Side-chain swaps in a minibinder against a ricin B lectin domain-containing protein

The target is a ricin B lectin domain-containing protein from Mucoromycotina.

Target sequence: MDEFPSGYFYIKSRNSGKVIDVDGASTKNDGKILIWTPKHNDDRDNQLWYYQDGFIANKYSGKVMDVRGGPLVDDAWICQYDRKEINDAQNQRWGYEDGFIYPLADPHMVLDVRGNSTADGTRVILHHKKFGYDNMNQLWDLTPAGQVRAEREVLFEADFE

Starting binder sequence: ESLKERLKDPKFRNEFLDELLEVLDSMPGFKNKEIAKELVRKYKEAGDSNMLKLIREIKSYMTDDEKDTFMDKGMVLAAEFKKR

This is the structural model for those sequences.
């Protein structure tokens, strides 16, 4: 298993460059998880995540990534939900390997952008891992918030160099 | 396109610095706002055209979140001035 970054990070789709987002910055259980254009302003916290004890927690809500309903099946929606006890958290504990984000309980399932769409608001779902080409909608980069800042600094300062 | 050569013109530079002061003023909860604004005023009074140095000095007084806000607003400002 590859390491998650320490601290806050974006979860960026390799297919589109868009990031995992809690719809409407919801703080409620069952809040929708989707992809959205990256935010870098004061309203970005619903797009920032941290990893602790196998949970992927949202900076803004404090809730964790959850496979809706519990069963680890194709097309299950990903939502945010209150963190469960570790012994009961099979649908809320995640690993990262080779660009895939997968339930620790079933590594053959991965986070997937529904329908290979690149549009803002596209749901993130659980789906069986695809091998071979045309799996870019299942591949993610975990980008530390500090690294994004450094990259933006280079672009901003170039205007004055 | 860089603004560096255009910022050597005192009129263009002073307009930029006035707008930069407004950007700093608009930042909510910026603890070192008055220090940053004083730096801008000193560059304006001195006729100093080294805007990269000024930008870096201002950022040295900011938290990470303040830097993100500043860059959002600063990128908009720079894009505006490129159009002039």
């Amino acid at each position: 298993m590859d390491e998650f970054p320490s601290g806050y990070f974006y979860i960026k789709s390799r297919n589109s460059g868009k990031v995992i987002d809690v719809d409407g910055a919801s703080t409620k259980n069952d809040g929708k998880i989707l992809i959205w254009t990256p935010k870098h302003n004061d309203d970005r916290d619903n797009q920032l995540w941290y990893y602790q004890d196998g949970f992927i927690a949202n900076k803004y809500s404090g809730k964790v990534m959850d496979v809706r309903g519990g069963p680890l099946v194709d097309d299950a929606w990903i939502c945010q939900y209150d963190r469960k006890e570790i012994n009961d958290a099979q649908n809320q504990r995640w690993g990262y390997e080779d660009g895939f984000i997968y339930p620790l309980a079933d590594p053959h399932m991965v986070l997937d952008v529904r329908g290979n769409s690149t549009a803002d608001g596209t749901r993130v779902i659980l789906h069986h891992k695809k091998f071979g080409y045309d799996n870019m909608n299942q591949l993610w980069d975990l980008t530390p918030a500090g690294q994004v800042r450094a990259e933006r600094e280079v672009l901003f300062e170039a205007d004055f160099e | 396109e860089s603004l560096k050569e255009r910022l050597k013109d005192p009129k263009f530079r002073n307009e930029f610095l006035d707008e930069l002061l407004e950007v700093l003023d608009s930042m909510p909860g910026f603890k070192n706002k008055e220090i940053a604004k004083e730096l801008v005023r000193k560059y304006k009074e001195a006729g100093d055209s080294n805007m990269l140095k000024l930008i870096r000095e201002i950022k040295s007084y900011m938290t990470d979140d303040e830097k993100d806000t500043f860059m959002d607003k600063g990128m908009v400002l720079a894009a505006e001035f490129k159009k002039r």

Every structure and every statement about binding here comes from computation, not from measurement.

Trial 1 makes two swaps in the binder's helix 5, M71I and V76E. M71 lies against target R152, E153 and F156, while V76 has no lasting contact with the target. The pair tightens the binder's predicted grip, and the variant becomes the incumbent, the best design so far and the base for further swaps. I71 touches the same residues as the methionine, E76 stays clear of the target, and binder D68 loses its salt bridge to target R152. A less flexible, branched side chain may suit the patch around target F156, but the credit cannot be divided between the swaps.

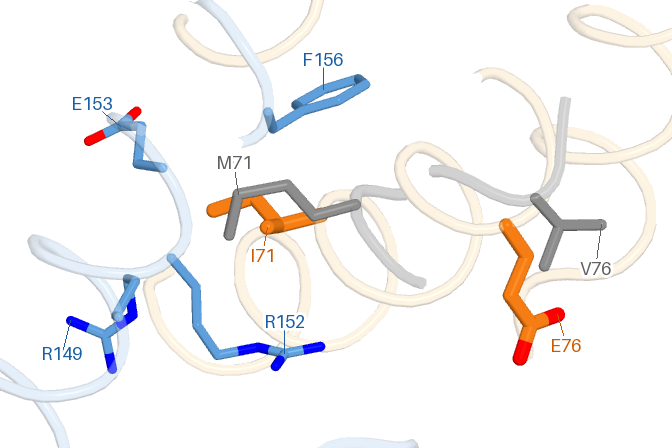
M71I and V76E with target R149, R152, E153 and F156, showing old side chains in gray, new ones in orange and target residues in blue. In every panel, a dashed line is a polar contact in that particular model; the discussion ignores those that don't recur across predictions.

Trial 2 puts L52Y in helix 4, where the leucine rests on target E157 and F160. Should the binder carry this swap, its affinity is predicted to fall, so the incumbent stays. The variant cannot be placed reliably on the target, which leaves no new contacts to read. The tyrosine ring may be too bulky for the space the leucine occupies.

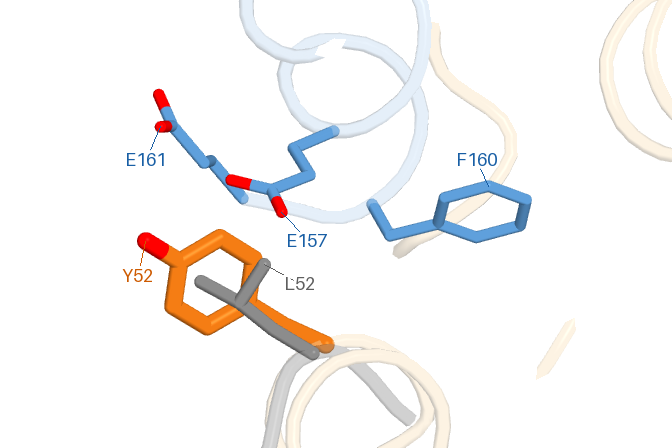
L52Y with target E157, F160 and E161.

Trial 3 tests A78H in helix 5, at an alanine that sits against target D159. The direction for predicted binding is steeply downward, and A78 is kept. No dependable model of the complex emerges. A methyl group that already reaches the target suggests a tight gap, which probably cannot take a histidine ring.

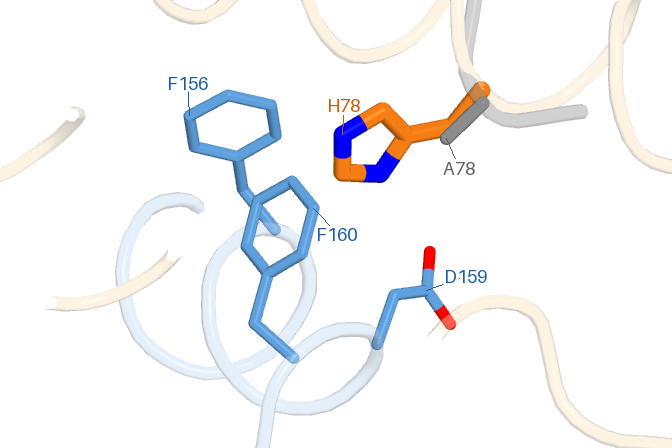
A78H with target F156, D159 and F160.

Trial 4 makes I55L in helix 4, where the isoleucine contacts target F156 and F160. The modelled grip tightens, and L55 joins I71 and E76 in the incumbent. The leucine meets the same phenylalanines, while binder F70 loses touch with target F156. Since the two side chains are alike in size and hydrophobicity, shape is the likely cause: branching farther from the backbone may fit the rings better, and leucine generally favors a helix more.

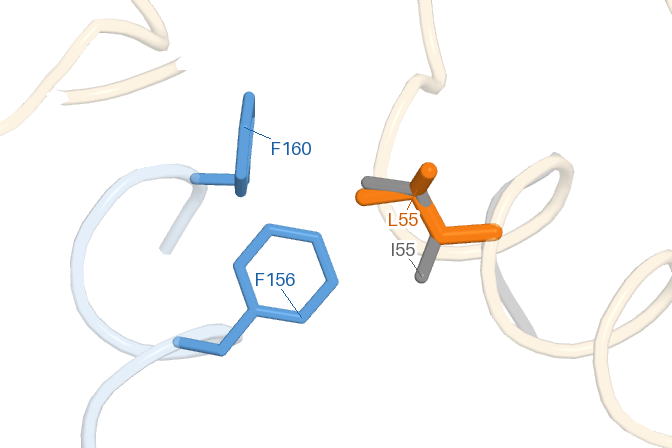
I55L with target F156 and F160.

Trial 5 combines K59R in helix 4 with I71E. Binder K59 forms salt bridges with target E153 and E157, and I71 lies on target R152, E153 and F156. With both swaps, affinity is expected to fall sharply, and neither is adopted. The complex has no trustworthy predicted arrangement. Arginine preserves the positive charge, whereas glutamate brings a charge to a hydrophobic contact, so I71E is the likelier cause, though this trial does not separate them.

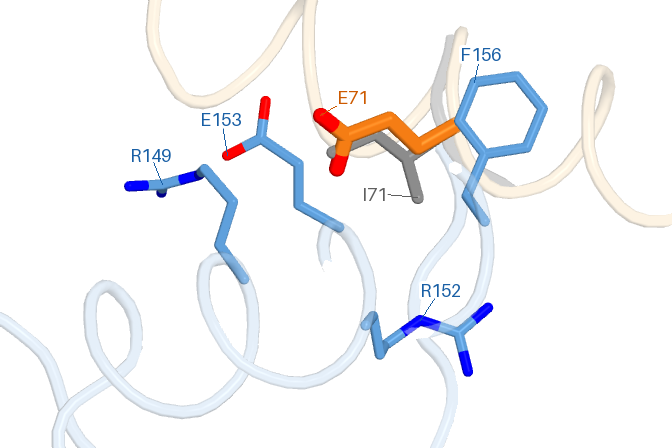
I71E, with the variant overlaid on the earlier design's pose, beside target R149, R152, E153 and F156.

Trial 6 pairs L52I with D68N. In the incumbent, L52 touches target E157, and D68 in helix 5 lies against target R44 and R149, forming salt bridges with them. Predicted binding moves far downward, and the incumbent stands. The variant's position on the target is uncertain. Asparagine has roughly the shape of aspartate without its charge, so weaker attraction to the arginines is plausible, but the altered branching at binder position 52 may also contribute.

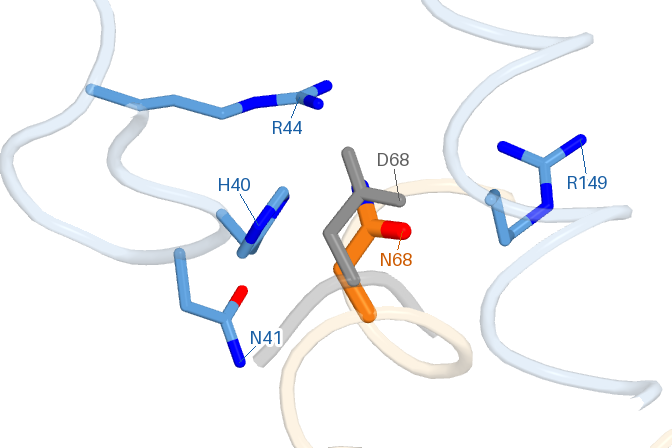
D68N with target H40, N41, R44 and R149.

Trial 7 brings together L3V and I71L. L3, in helix 1, rests on target F160 and makes a backbone-to-backbone hydrogen bond with target D159; I71 covers target R152, E153 and F156. The swaps loosen the predicted grip and are dropped. V3 still reaches F160 but lacks the hydrogen bond, while L71 keeps the isoleucine's partners and adds target R149. Binder S2 loses its hydrogen bond to target E161, and binder R56 and A78 no longer press against target E157 and D159, respectively. The shorter valine may unsettle the binder's N-terminus, although neither swap is tested alone.

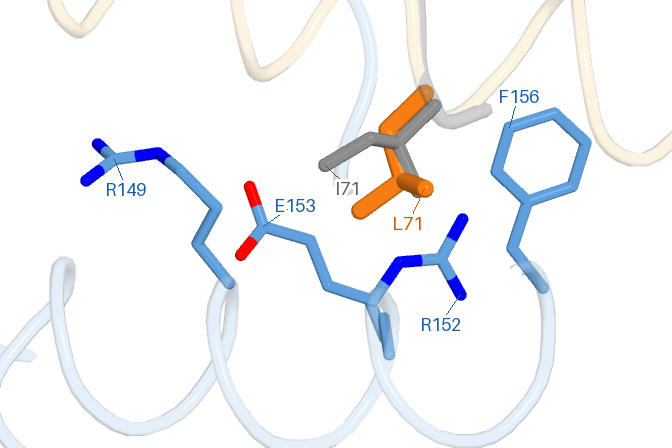
I71L with target R149, R152, E153 and F156.

Trial 8 tests D64Q in helix 5. The aspartate sits against target R149, holding it with a salt bridge and a backbone hydrogen bond. Should the binder carry glutamine here, its computed affinity falls a long way, so D64 stays. Q64 touches R149 but makes neither bond. Neighboring binder D65 also loses its salt bridges to the target's R44 and K59, along with an unfavorable approach to target D45, and binder F70 regains target F156. The negative charge at position 64 appears to anchor this end of the helix.

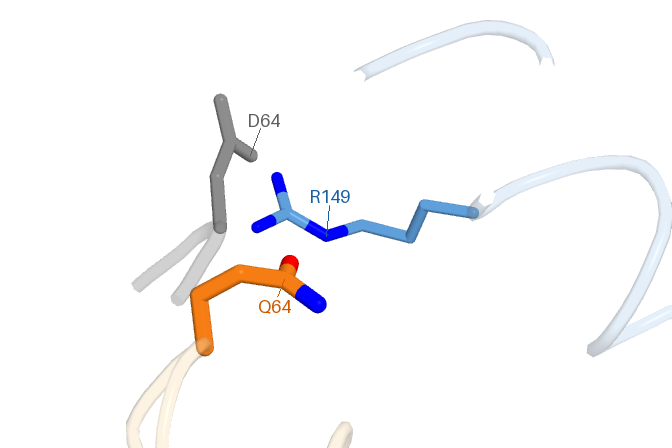
D64Q with target R149.

Trial 9 introduces G74V in helix 5, where the glycine only grazes target F156. The direction for modelled binding is strongly downward, and the glycine is retained. The prediction does not settle on a bound arrangement. A position with little contact need not have room to spare, and valine may crowd either the target's ring or the binder's own helices.

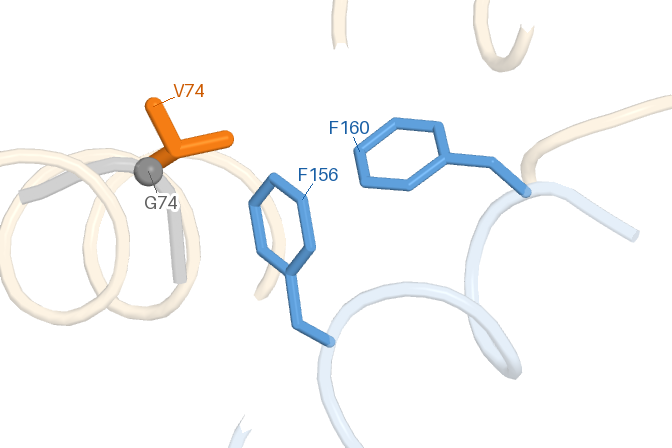
G74V with target F156 and F160.

Trial 10 makes L3S, replacing the leucine that lies on target F160 and bonds to the backbone of target D159. The predicted grip is greatly loosened, and the incumbent is unchanged. S3 merely brushes D159. Binder S2 loses its hydrogen bonds to target D159 and E161, and binder A78 parts from D159, although binder I71 picks up target R149. A backbone bond does not directly involve the side chain, so the inference is that leucine, seated on F160, holds the N-terminus where those bonds can form.

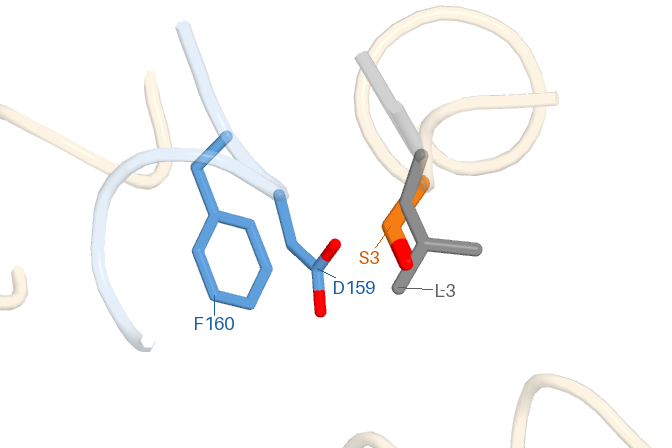
L3S with target D159 and F160.

Trial 11 tests I71E by itself, at the isoleucine against target R152, E153 and F156. With glutamate there, affinity is predicted to fall steeply, and I71 is kept. No reliable complex is obtained. Although target R152 offers an opposite charge, a carboxylate probably sits poorly beside target F156 and E153. This swap alone is enough for a loss like that of trial 5, which leaves the effect of K59R unknown.

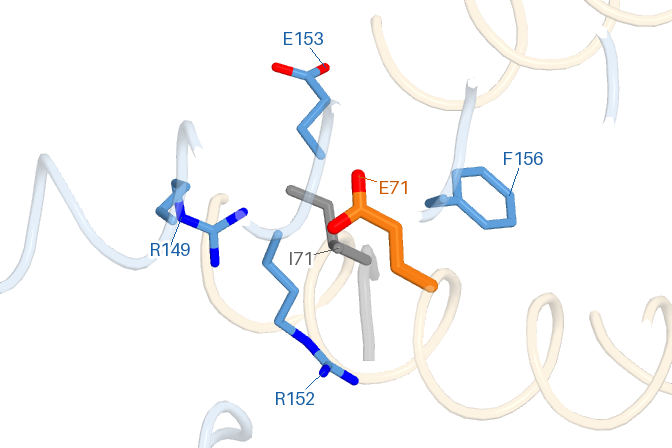
I71E with target R149, R152, E153 and F156.

Trial 12 combines L7V in helix 1 with K67W in helix 5. L7 contacts target F160, and K67 lies along target R149. Predicted binding heads sharply downward, and both swaps are set aside. The model is too uncertain to show new contacts. Valine may fall short of F160, tryptophan may crowd R149 where the binder's aspartates engage it, or both may happen.

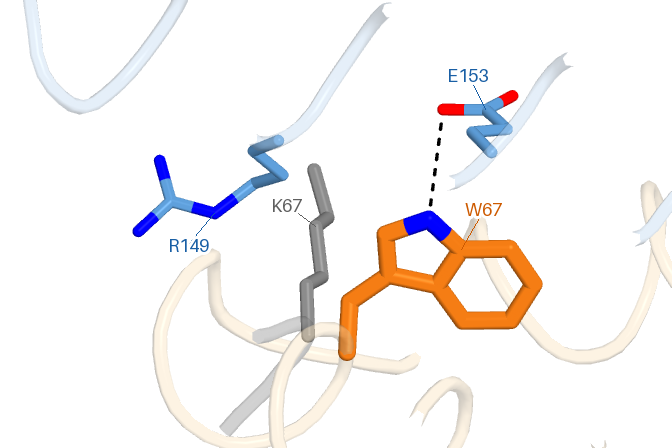
K67W with target R149 and E153.

Trial 13 makes K82E near the end of helix 5, where the lysine rests on target D159 and forms a salt bridge with it. The swap leaves the computed grip much looser, so K82 remains. E82 now puts a negative charge close to D159. Binder S2 and L3 lose their hydrogen bonds to the target's backbone, while binder K4 gains contact with target F160. Repulsion probably displaces the target's C-terminal end, disturbing binder residues far from the swap in sequence.

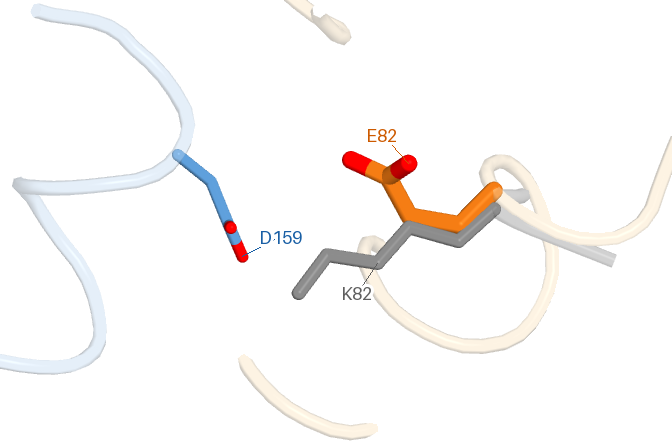
K82E with target D159.

Trial 14 tries D64T, at the aspartate that holds target R149 by a salt bridge and a backbone hydrogen bond. Should the binder carry threonine instead, a large fall in affinity is predicted, and the incumbent stays. T64 touches R149 without either bond, binder D65 loses its salt bridge to target R44, and binder K67 comes away from R149. Threonine and glutamine differ in shape yet fare alike, which points to the missing charge.

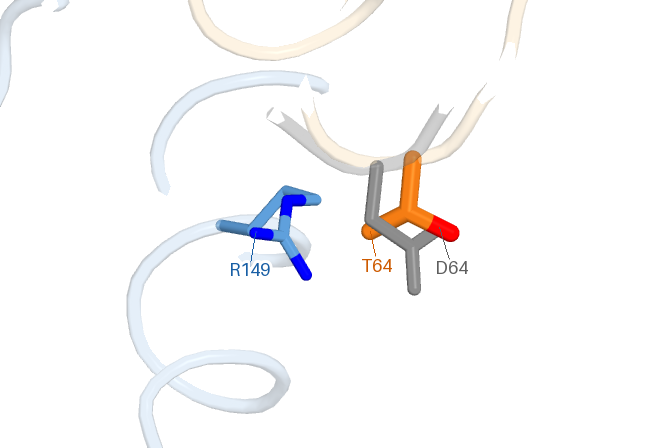
D64T with target R149.

Trial 15 pairs S2F with L55K. S2, in the binder's N-terminal loop, hydrogen-bonds to the backbone of target D159 and E161, and L55 lies against target F156 and F160. The direction for computed binding is far downward, and neither swap is carried forward. The variant finds no convincing placement. Phenylalanine lacks serine's hydroxyl, and lysine brings a charge into a hydrophobic contact, so either could be responsible.

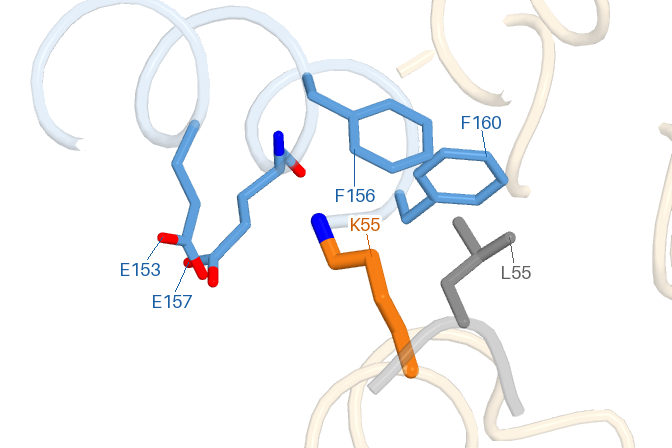
L55K with target E153, F156, E157 and F160.

Trial 16 combines L3E and D68H. L3 engages target F160 and the backbone of target D159, while D68 pairs with target R44 and R149. Together the swaps loosen the predicted grip severely, and the incumbent holds. There is no credible bound structure to inspect. Glutamate may be repelled by the target's acidic C-terminus, and histidine gives up the charge that matches the arginines, but their shares are unknown.

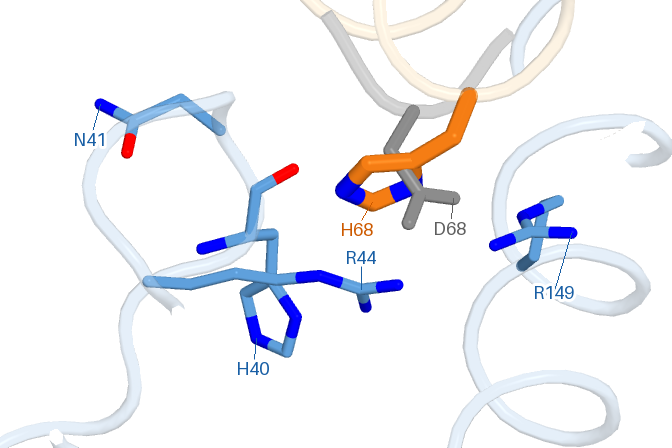
D68H with target H40, N41, R44 and R149.

Trial 17 makes T69I in helix 5, where the threonine only skims target loop residues H40, N41, D42 and R44. With isoleucine there, affinity is expected to rise, and this variant becomes the incumbent. I69 settles against target D42, and binder D65 no longer sits close to the like charge of target D45. The larger nonpolar side chain may fill a gap beside the loop, and reduced repulsion may help as well.

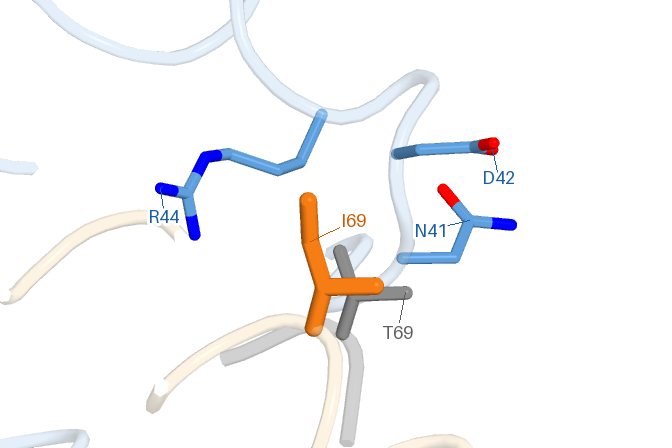
T69I with target N41, D42 and R44.

Trial 18 combines D72E and M75G in helix 5. D72 touches target H40 and N41 and forms a salt bridge with target R152, while M75 spans target R152, L155 and F156. Modelled binding turns steeply downward, and both swaps are discarded. E72 keeps the aspartate's contacts, but G75 scarcely reaches F156. Binder L52 and F70 gain contact with target F160 and F156, respectively, and binder S2 loses its bond to target D159. Losing methionine's bulk to a helix-weakening glycine is the likelier cause, though it is not isolated.

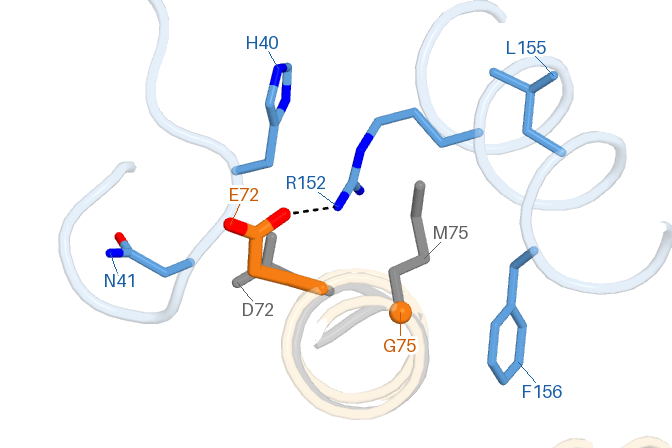
D72E and M75G with target H40, N41, R152, L155 and F156.

The best design overall is the incumbent from trial 17, carrying I55L, T69I, M71I and V76E. It is predicted to bind far better than the starting binder, and its interface is modelled with confidence.

Final binder sequence: ESLKERLKDPKFRNEFLDELLEVLDSMPGFKNKEIAKELVRKYKEAGDSNMLKLLREIKSYMTDDEKDIFIDKGMELAAEFKKR

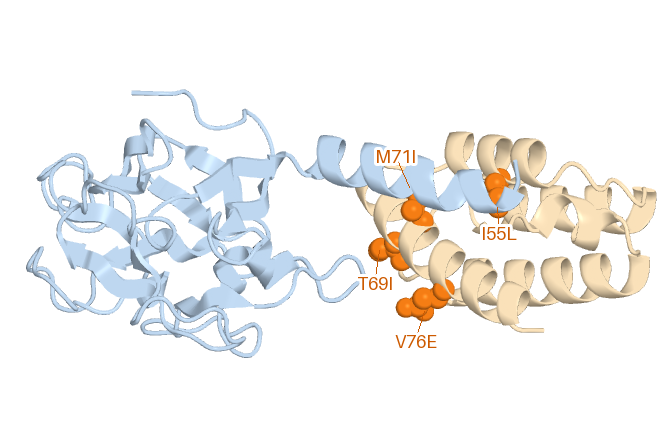
The whole final complex, with the target pale blue, the binder pale orange and the side chains that differ from the start as orange spheres.

The predictions favor a binder that covers F156 and F160, on the target's C-terminal helix, with closely fitting hydrophobic side chains. In the binder these include leucine at 3 and 55 and isoleucine at 71, supported by L7, F16, M51 and M75, whose individual contributions are untested. Isoleucine at binder position 69 adds a favorable contact with the target's loop at D42.

Around that patch, the predictions favor complementary charges. Acidic binder residues at 64, 65, 68 and 72 face the target's R44, K59, R149 and R152, while basic binder residues at 56, 59 and 82 face the target's E153, E157 and D159. Single swaps support binder D64 and K82 most directly. Binder S2 and L3 also hold the backbone of the target's C-terminal end, through hydrogen bonds that several variants with weaker predicted binding lose.

The changes to avoid in the binder are charged or small polar side chains against the target's phenylalanines, a neutral residue at 64 and an acidic one at 82. Added bulk is also disfavored in places: the predictions prefer leucine to tyrosine at 52, glycine to valine at 74 and alanine to histidine at 78.